Engineer: The target is a periplasmic protein from Sulfurimonas sp., possibly a single domain of it: MKYFLVITLLIPCLFGDMIKYKALACPSIDLLKKAQKIDIQDSLKLEMFSIANSCVILSKEDRVEALGYDPRNSKDIFQEILYKKTSTVLYILREAIHVEQGGKKNTYRF

The starting design is a 68-residue minibinder: SDEQIAKIAEIFRAVRRHNPGMSDDEMERRILEFLRDPDLGPPFKGSDDAELRRLVREGRELARRQSQ

Predicted starting complex, target first:
Amino acid sequence: MKYFLVITLLIPCLFGDMIKYKALACPSIDLLKKAQKIDIQDSLKLEMFSIANSCVILSKEDRVEALGYDPRNSKDIFQEILYKKTSTVLYILREAIHVEQGGKKNTYRF
Amino acid sequence: SDEQIAKIAEIFRAVRRHNPGMSDDEMERRILEFLRDPDLGPPFKGSDDAELRRLVREGRELARRQSQ
């Protein structure tokens, strides 16, 4: 009698990477560039801009996944992400996201 | 469009949150001025002034209903 304990280690696909600090993510790079012109102290204008243009203010609690990340290309300023709450593709400043792919890999990617 | 009205209602709620003592008329004026900004994206860019005024008024009513 053989002991085959088939332990299927299903690594949850619920997590992507992590947001480092509060940052704006927008549906296009052009919108994100326009948002950069807004005075960072004008929180109301930033919020109105994000609502009007379907941007999202993301924070550490938000679940995201970086798409097409290349750790060797440090010249990219913008990062395409999947925002898990709404299953939408957004763009964020690359510096605002910590991509687990650049460190230790313990997760399958689809 | 209904999407534009829903966005304006959400903006009203944001303005109220940031300025709890501001009158509805002042909020309406400030939001209208914001929506006239030529740097806005496609949903509101290029809308004529009469249409913007109507959308803002409808969004104001929607926001009032939602706050109850």

Every structure and binding outcome here is a computational prediction, not a measurement.

The first mutant is R30A, in the binder's second helix, where the arginine only grazes target L44. What happens?

Analyst: It is predicted to bind more tightly and becomes the baseline. Alanine has no lasting target contact, while binder D39 now rests against target K34. Removing a long, charged side chain near a hydrophobic residue may help, but the contacts offer no clear explanation.

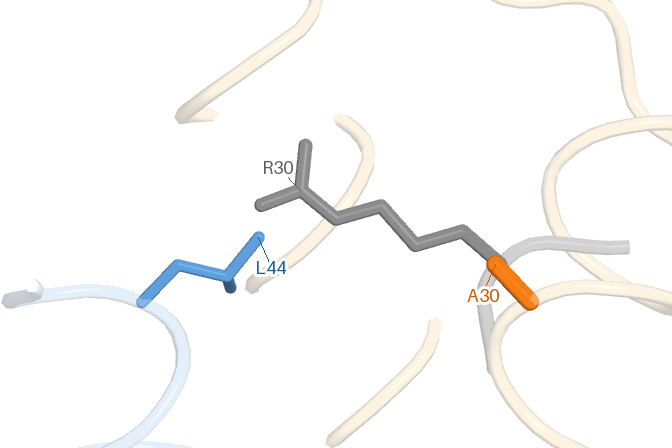
R30A beside target L44, with the old side chain gray, the new one orange and target residues blue. Dashes in these pictures mark polar contacts in a single prediction; the text counts only contacts that most of the models share.

Engineer: What about E10G/I11L/L55Y? In the first helix, E10 touches target I51, and I11 touches target M48 and I51. L55, in the third helix, has no stable target contact.

Analyst: The combination is predicted to be neutral, so the baseline stays. Glycine only brushes I51, leucine keeps both hydrophobic partners, and tyrosine stays unengaged. Binder V15 trades target L44 for M48, one of several shifts that may offset each other.

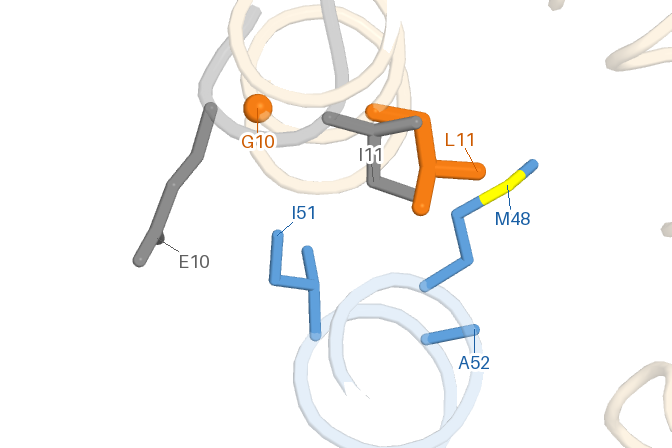
I11L and E10G with target M48, I51 and A52.

Engineer: And P43I, at a binder loop proline that grazes target A52?

Analyst: It ranks about the same and is not kept. Isoleucine also just skims A52, so its bulk apparently adds little.

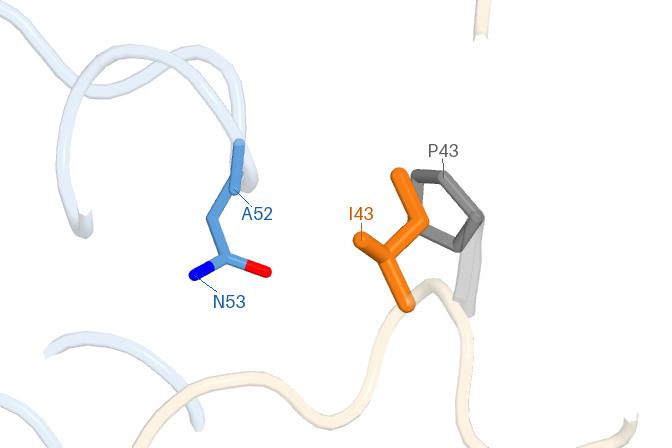
P43I near target A52 and N53, with the old binder laid onto the new pose.

Engineer: H18A changes a first-helix histidine that lies against target S43 and L44 and hydrogen-bonds to target E47. How does it fare?

Analyst: It is expected to be a much weaker binder and is dropped. Alanine retains none of those contacts, probably because it has neither the ring's reach nor its hydrogen-bonding nitrogens.

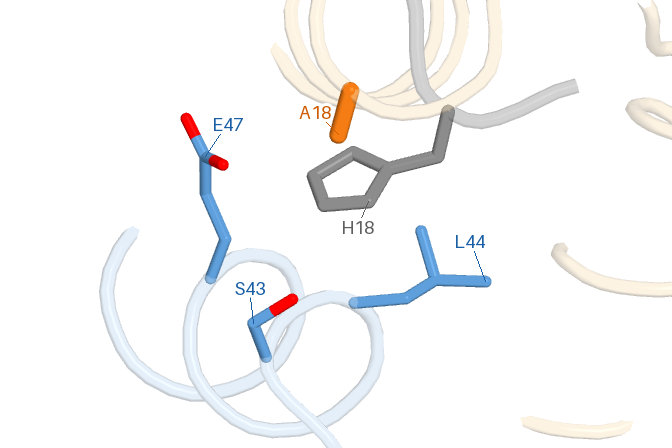
H18A with target S43, L44 and E47.

Engineer: E10G/I11L/N19H revisits the pair facing target M48 and I51, and changes a binder loop asparagine at the edge of target L44. What follows?

Analyst: Predicted binding is essentially unchanged, and the baseline stands. Leucine keeps both partners, glycine hardly reaches I51, and histidine remains peripheral to L44, which suggests a largely equivalent interface.

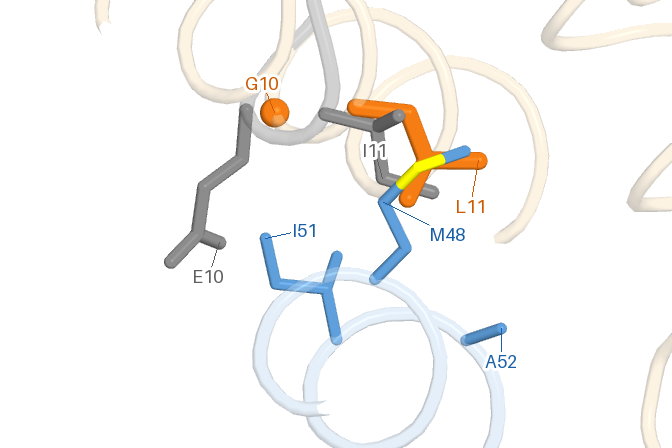
I11L and E10G beside target M48, I51 and A52.

Engineer: How about K7Q/V15I/G41L? In the first helix, K7 contacts target I51 and hydrogen-bonds to its backbone and to target S54, while V15 touches target L44. Loop residue G41 makes a backbone hydrogen bond to target N53.

Analyst: This mutant ranks far lower and is discarded. Glutamine switches to target A52, bonding to its backbone. Isoleucine reaches target M48 as well as L44, and leucine meets A52 without the N53 bond. Binder R17 also loses its salt bridge to target E47. Lost polar contacts may outweigh the added packing, though no single mutation can be blamed.

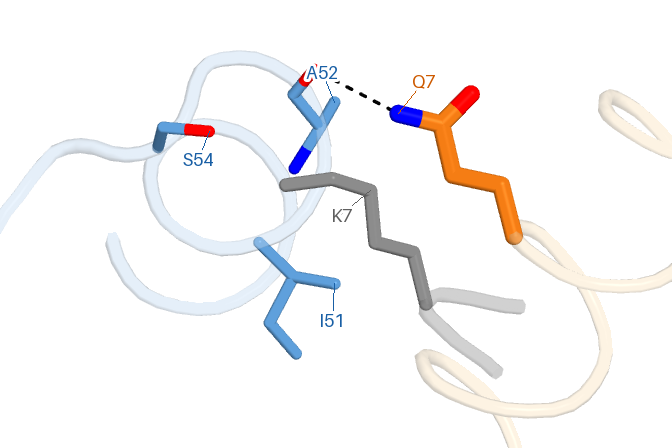
K7Q with target I51, A52 and S54.

Engineer: What does I11L do alone, where isoleucine sits against target M48 and I51?

Analyst: It is predicted to be neutral and is not adopted. Leucine covers the same residues, suggesting that this hydrophobic patch accepts either branching pattern.

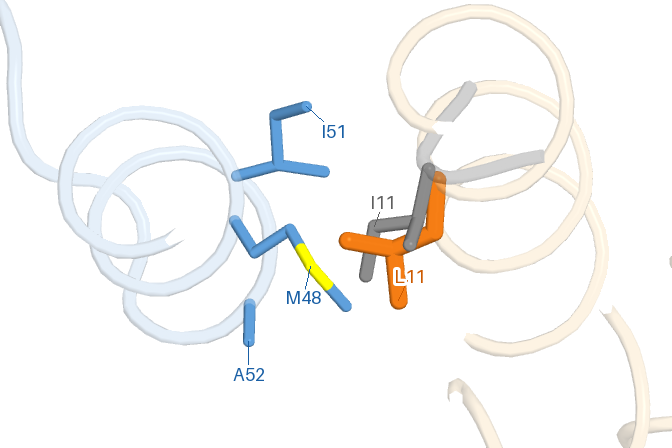
I11L with target M48, I51 and A52.

Engineer: I11V/V15G/R17K lies entirely in the first helix. I11 touches target M48 and I51, V15 touches target L44, and R17 forms the salt bridge with target E47. What is the result?

Analyst: The set is predicted to diminish binding sharply, so the baseline stays. The binder shifts on the target. Valine keeps both partners, but glycine scarcely reaches L44 and lysine loses E47. Glycine might also loosen the helix, although this mutant cannot separate the causes.

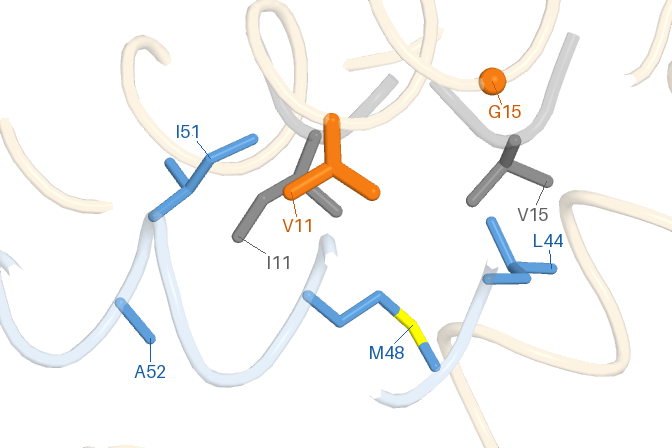
I11V and V15G with target L44, M48, I51 and A52.

Engineer: G41A/P42V/G46S lies in the loop after the binder's second helix. G41 has its backbone bond to target N53, while P42 and G46 have no persistent target contact. How does it compare?

Analyst: It is predicted to boost binding and becomes the baseline, with R30A retained. A41 gives up the N53 bond, but the backbones of binder L40 and V42 now bond to that residue. V42 nestles against target L31 and K34, L40 meets target I38, and binder D39 forms a salt bridge with K34. S46 stays unengaged. The loop seems to fit more closely, though the credit belongs to the three mutations as a group.

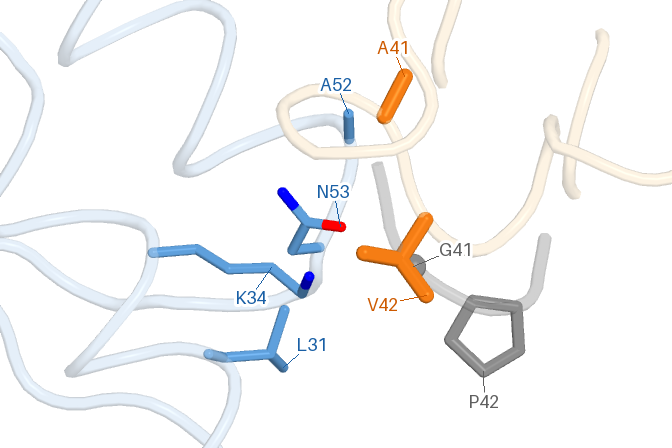
P42V and G41A with target L31, K34, A52 and N53, the old binder laid onto the new pose.

Engineer: What about E10G alone, removing the glutamate side chain that leans on target I51?

Analyst: It ranks level with the baseline and is not kept. Glycine makes only glancing contact with I51, so the glutamate's packing probably contributes little.

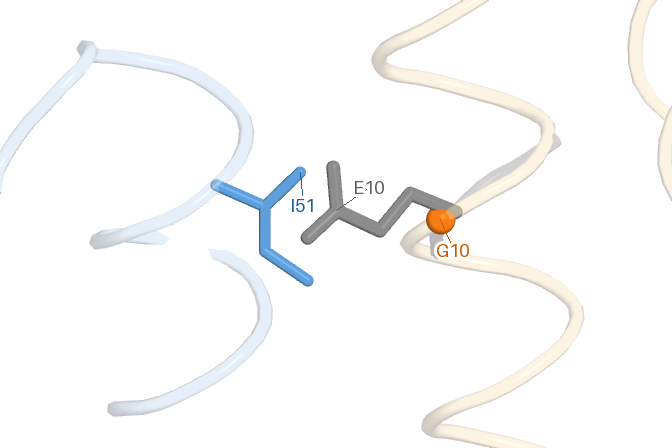
E10G beside target I51.

Engineer: And E10G/D48T/L55Y? E10 touches target I51, whereas binder D48, in the loop, and L55 have no regular target partners.

Analyst: Predicted binding holds about steady, leaving the baseline in place. Glycine again skims I51, and the other two positions stay off the interface, which may explain the tolerance.

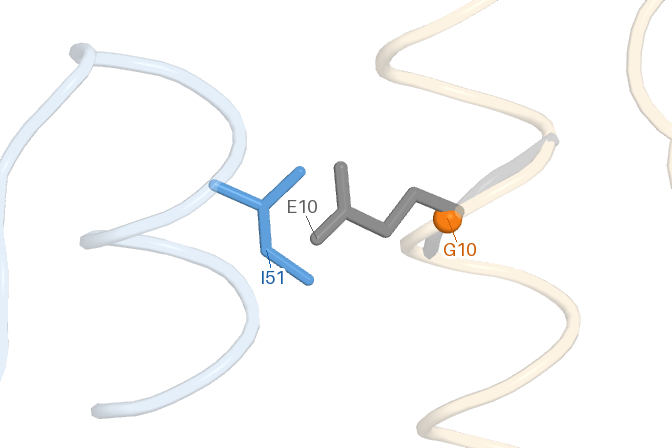
E10G with target I51.

Engineer: R17K alone keeps a positive charge where arginine pairs with target E47. What happens?

Analyst: It is predicted to bind far more weakly and is rejected. Lysine holds no stable contact, and neighboring binder H18 loses its packing against target S43 and L44. Charge alone seems insufficient. Arginine's longer reach and flat guanidinium group, which can donate several hydrogen bonds, probably suit this carboxylate better.

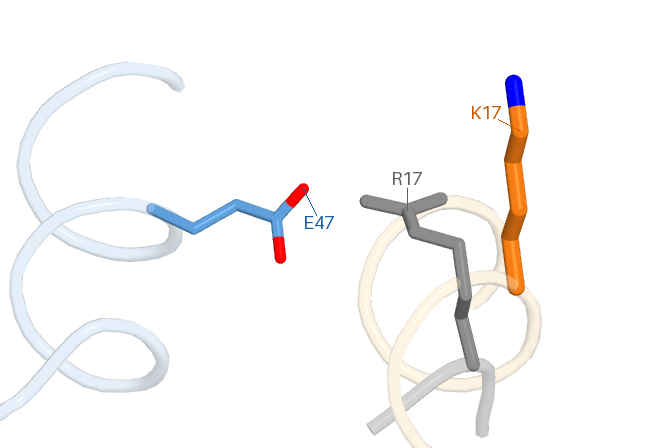
R17K with target E47.

Engineer: How does I11M fare, at the isoleucine facing target M48 and I51?

Analyst: The mutation is predicted to be neutral and is not carried forward. Methionine keeps both partners and adds target A52, suggesting that isoleucine already covers this patch adequately.

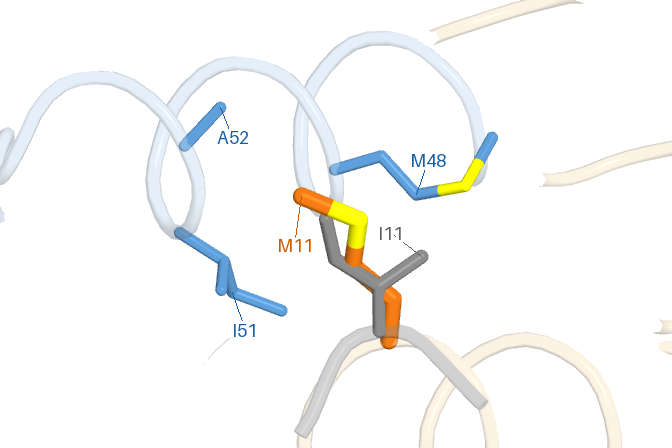
I11M with target M48, I51 and A52.

Engineer: And N19Y, at the loop asparagine that brushes target L44?

Analyst: It ranks about the same, so asparagine stays. Tyrosine makes fuller contact with L44, but perhaps too peripherally to matter.

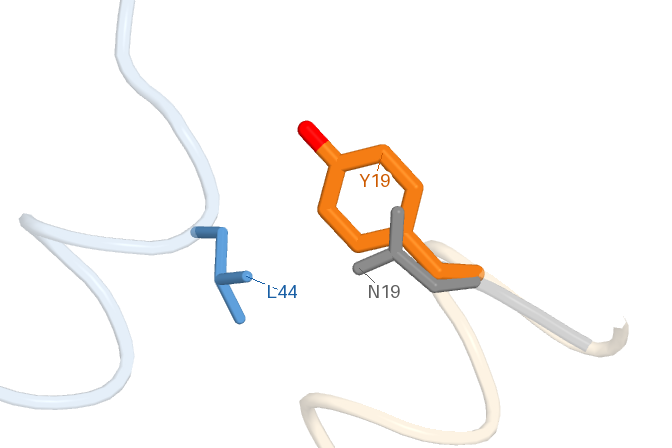
N19Y beside target L44.

Engineer: F34M replaces a second-helix phenylalanine lying against target M48 and F49. What does that do?

Analyst: It is predicted to be strongly deleterious and is dropped. Methionine keeps M48 but loses F49, and binder K7 loses contacts with target I51 and A52. A broad, rigid ring probably spans M48 and F49 better than a flexible chain does.

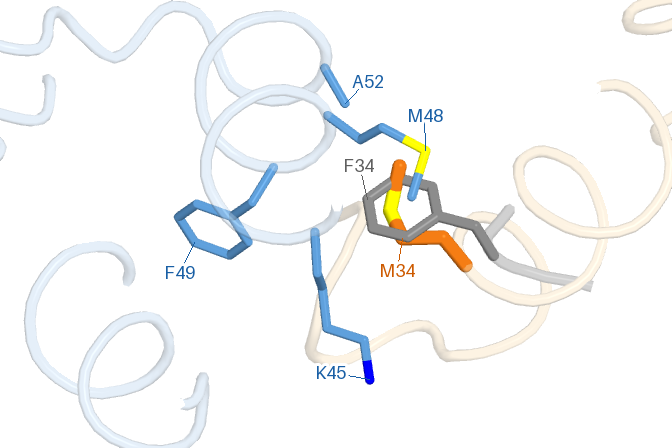
F34M with target K45, M48, F49 and A52.

Engineer: What about I8V/R54A/E58A? I8 is in the first helix, the others are in the third, and none consistently touches the target.

Analyst: It is expected to be a comparable binder, and the baseline stays. The replacements also remain off the interface, the likely reason they matter little.

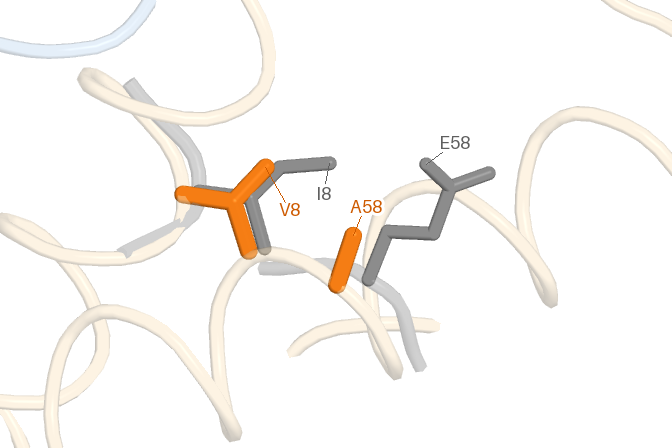
I8V and E58A, with no target residue close enough to be drawn.

Engineer: Which design is best overall?

Analyst: The one carrying R30A/G41A/P42V/G46S. It ranks far higher than the start and has a confidently predicted interface: SDEQIAKIAEIFRAVRRHNPGMSDDEMERAILEFLRDPDLAVPFKSSDDAELRRLVREGRELARRQSQ

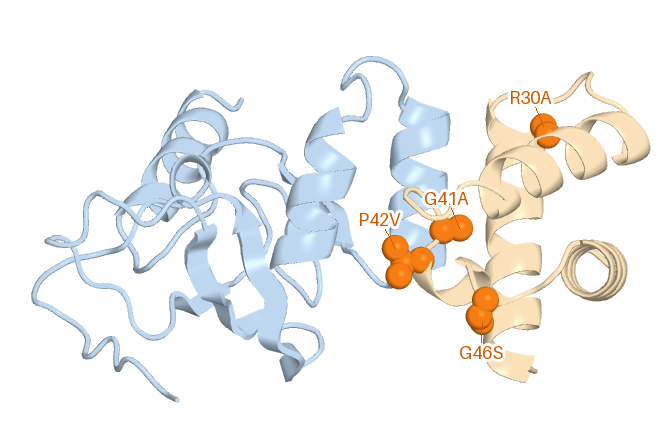
The final complex, with the target pale blue, the binder pale orange and side chains that differ from the start as orange spheres.

Engineer: What does this target want from a binder?

Analyst: The predictions favor arginine at binder position 17 to pair with target E47, histidine at 18 to bond with E47 and cover target S43 and L44, and phenylalanine at 34 across target M48 and F49. Single mutations support each choice.

They also favor alanine over arginine at 30, and the A41, V42 and S46 loop as a unit. That loop offers backbone hydrogen bonds to target N53, hydrophobic side chains to target L31 and I38, and acidic D39 to target K34. Binder position 11 suits a hydrophobic residue, with isoleucine, leucine and methionine ranking alike. Keeping binder K7 and V15 looks prudent, although they change only in combinations.

The predictions argue against shrinking H18 to alanine, or treating lysine as a substitute for R17 or methionine for F34. Extra contact at binder positions 11 and 19 brings no predicted gain by itself.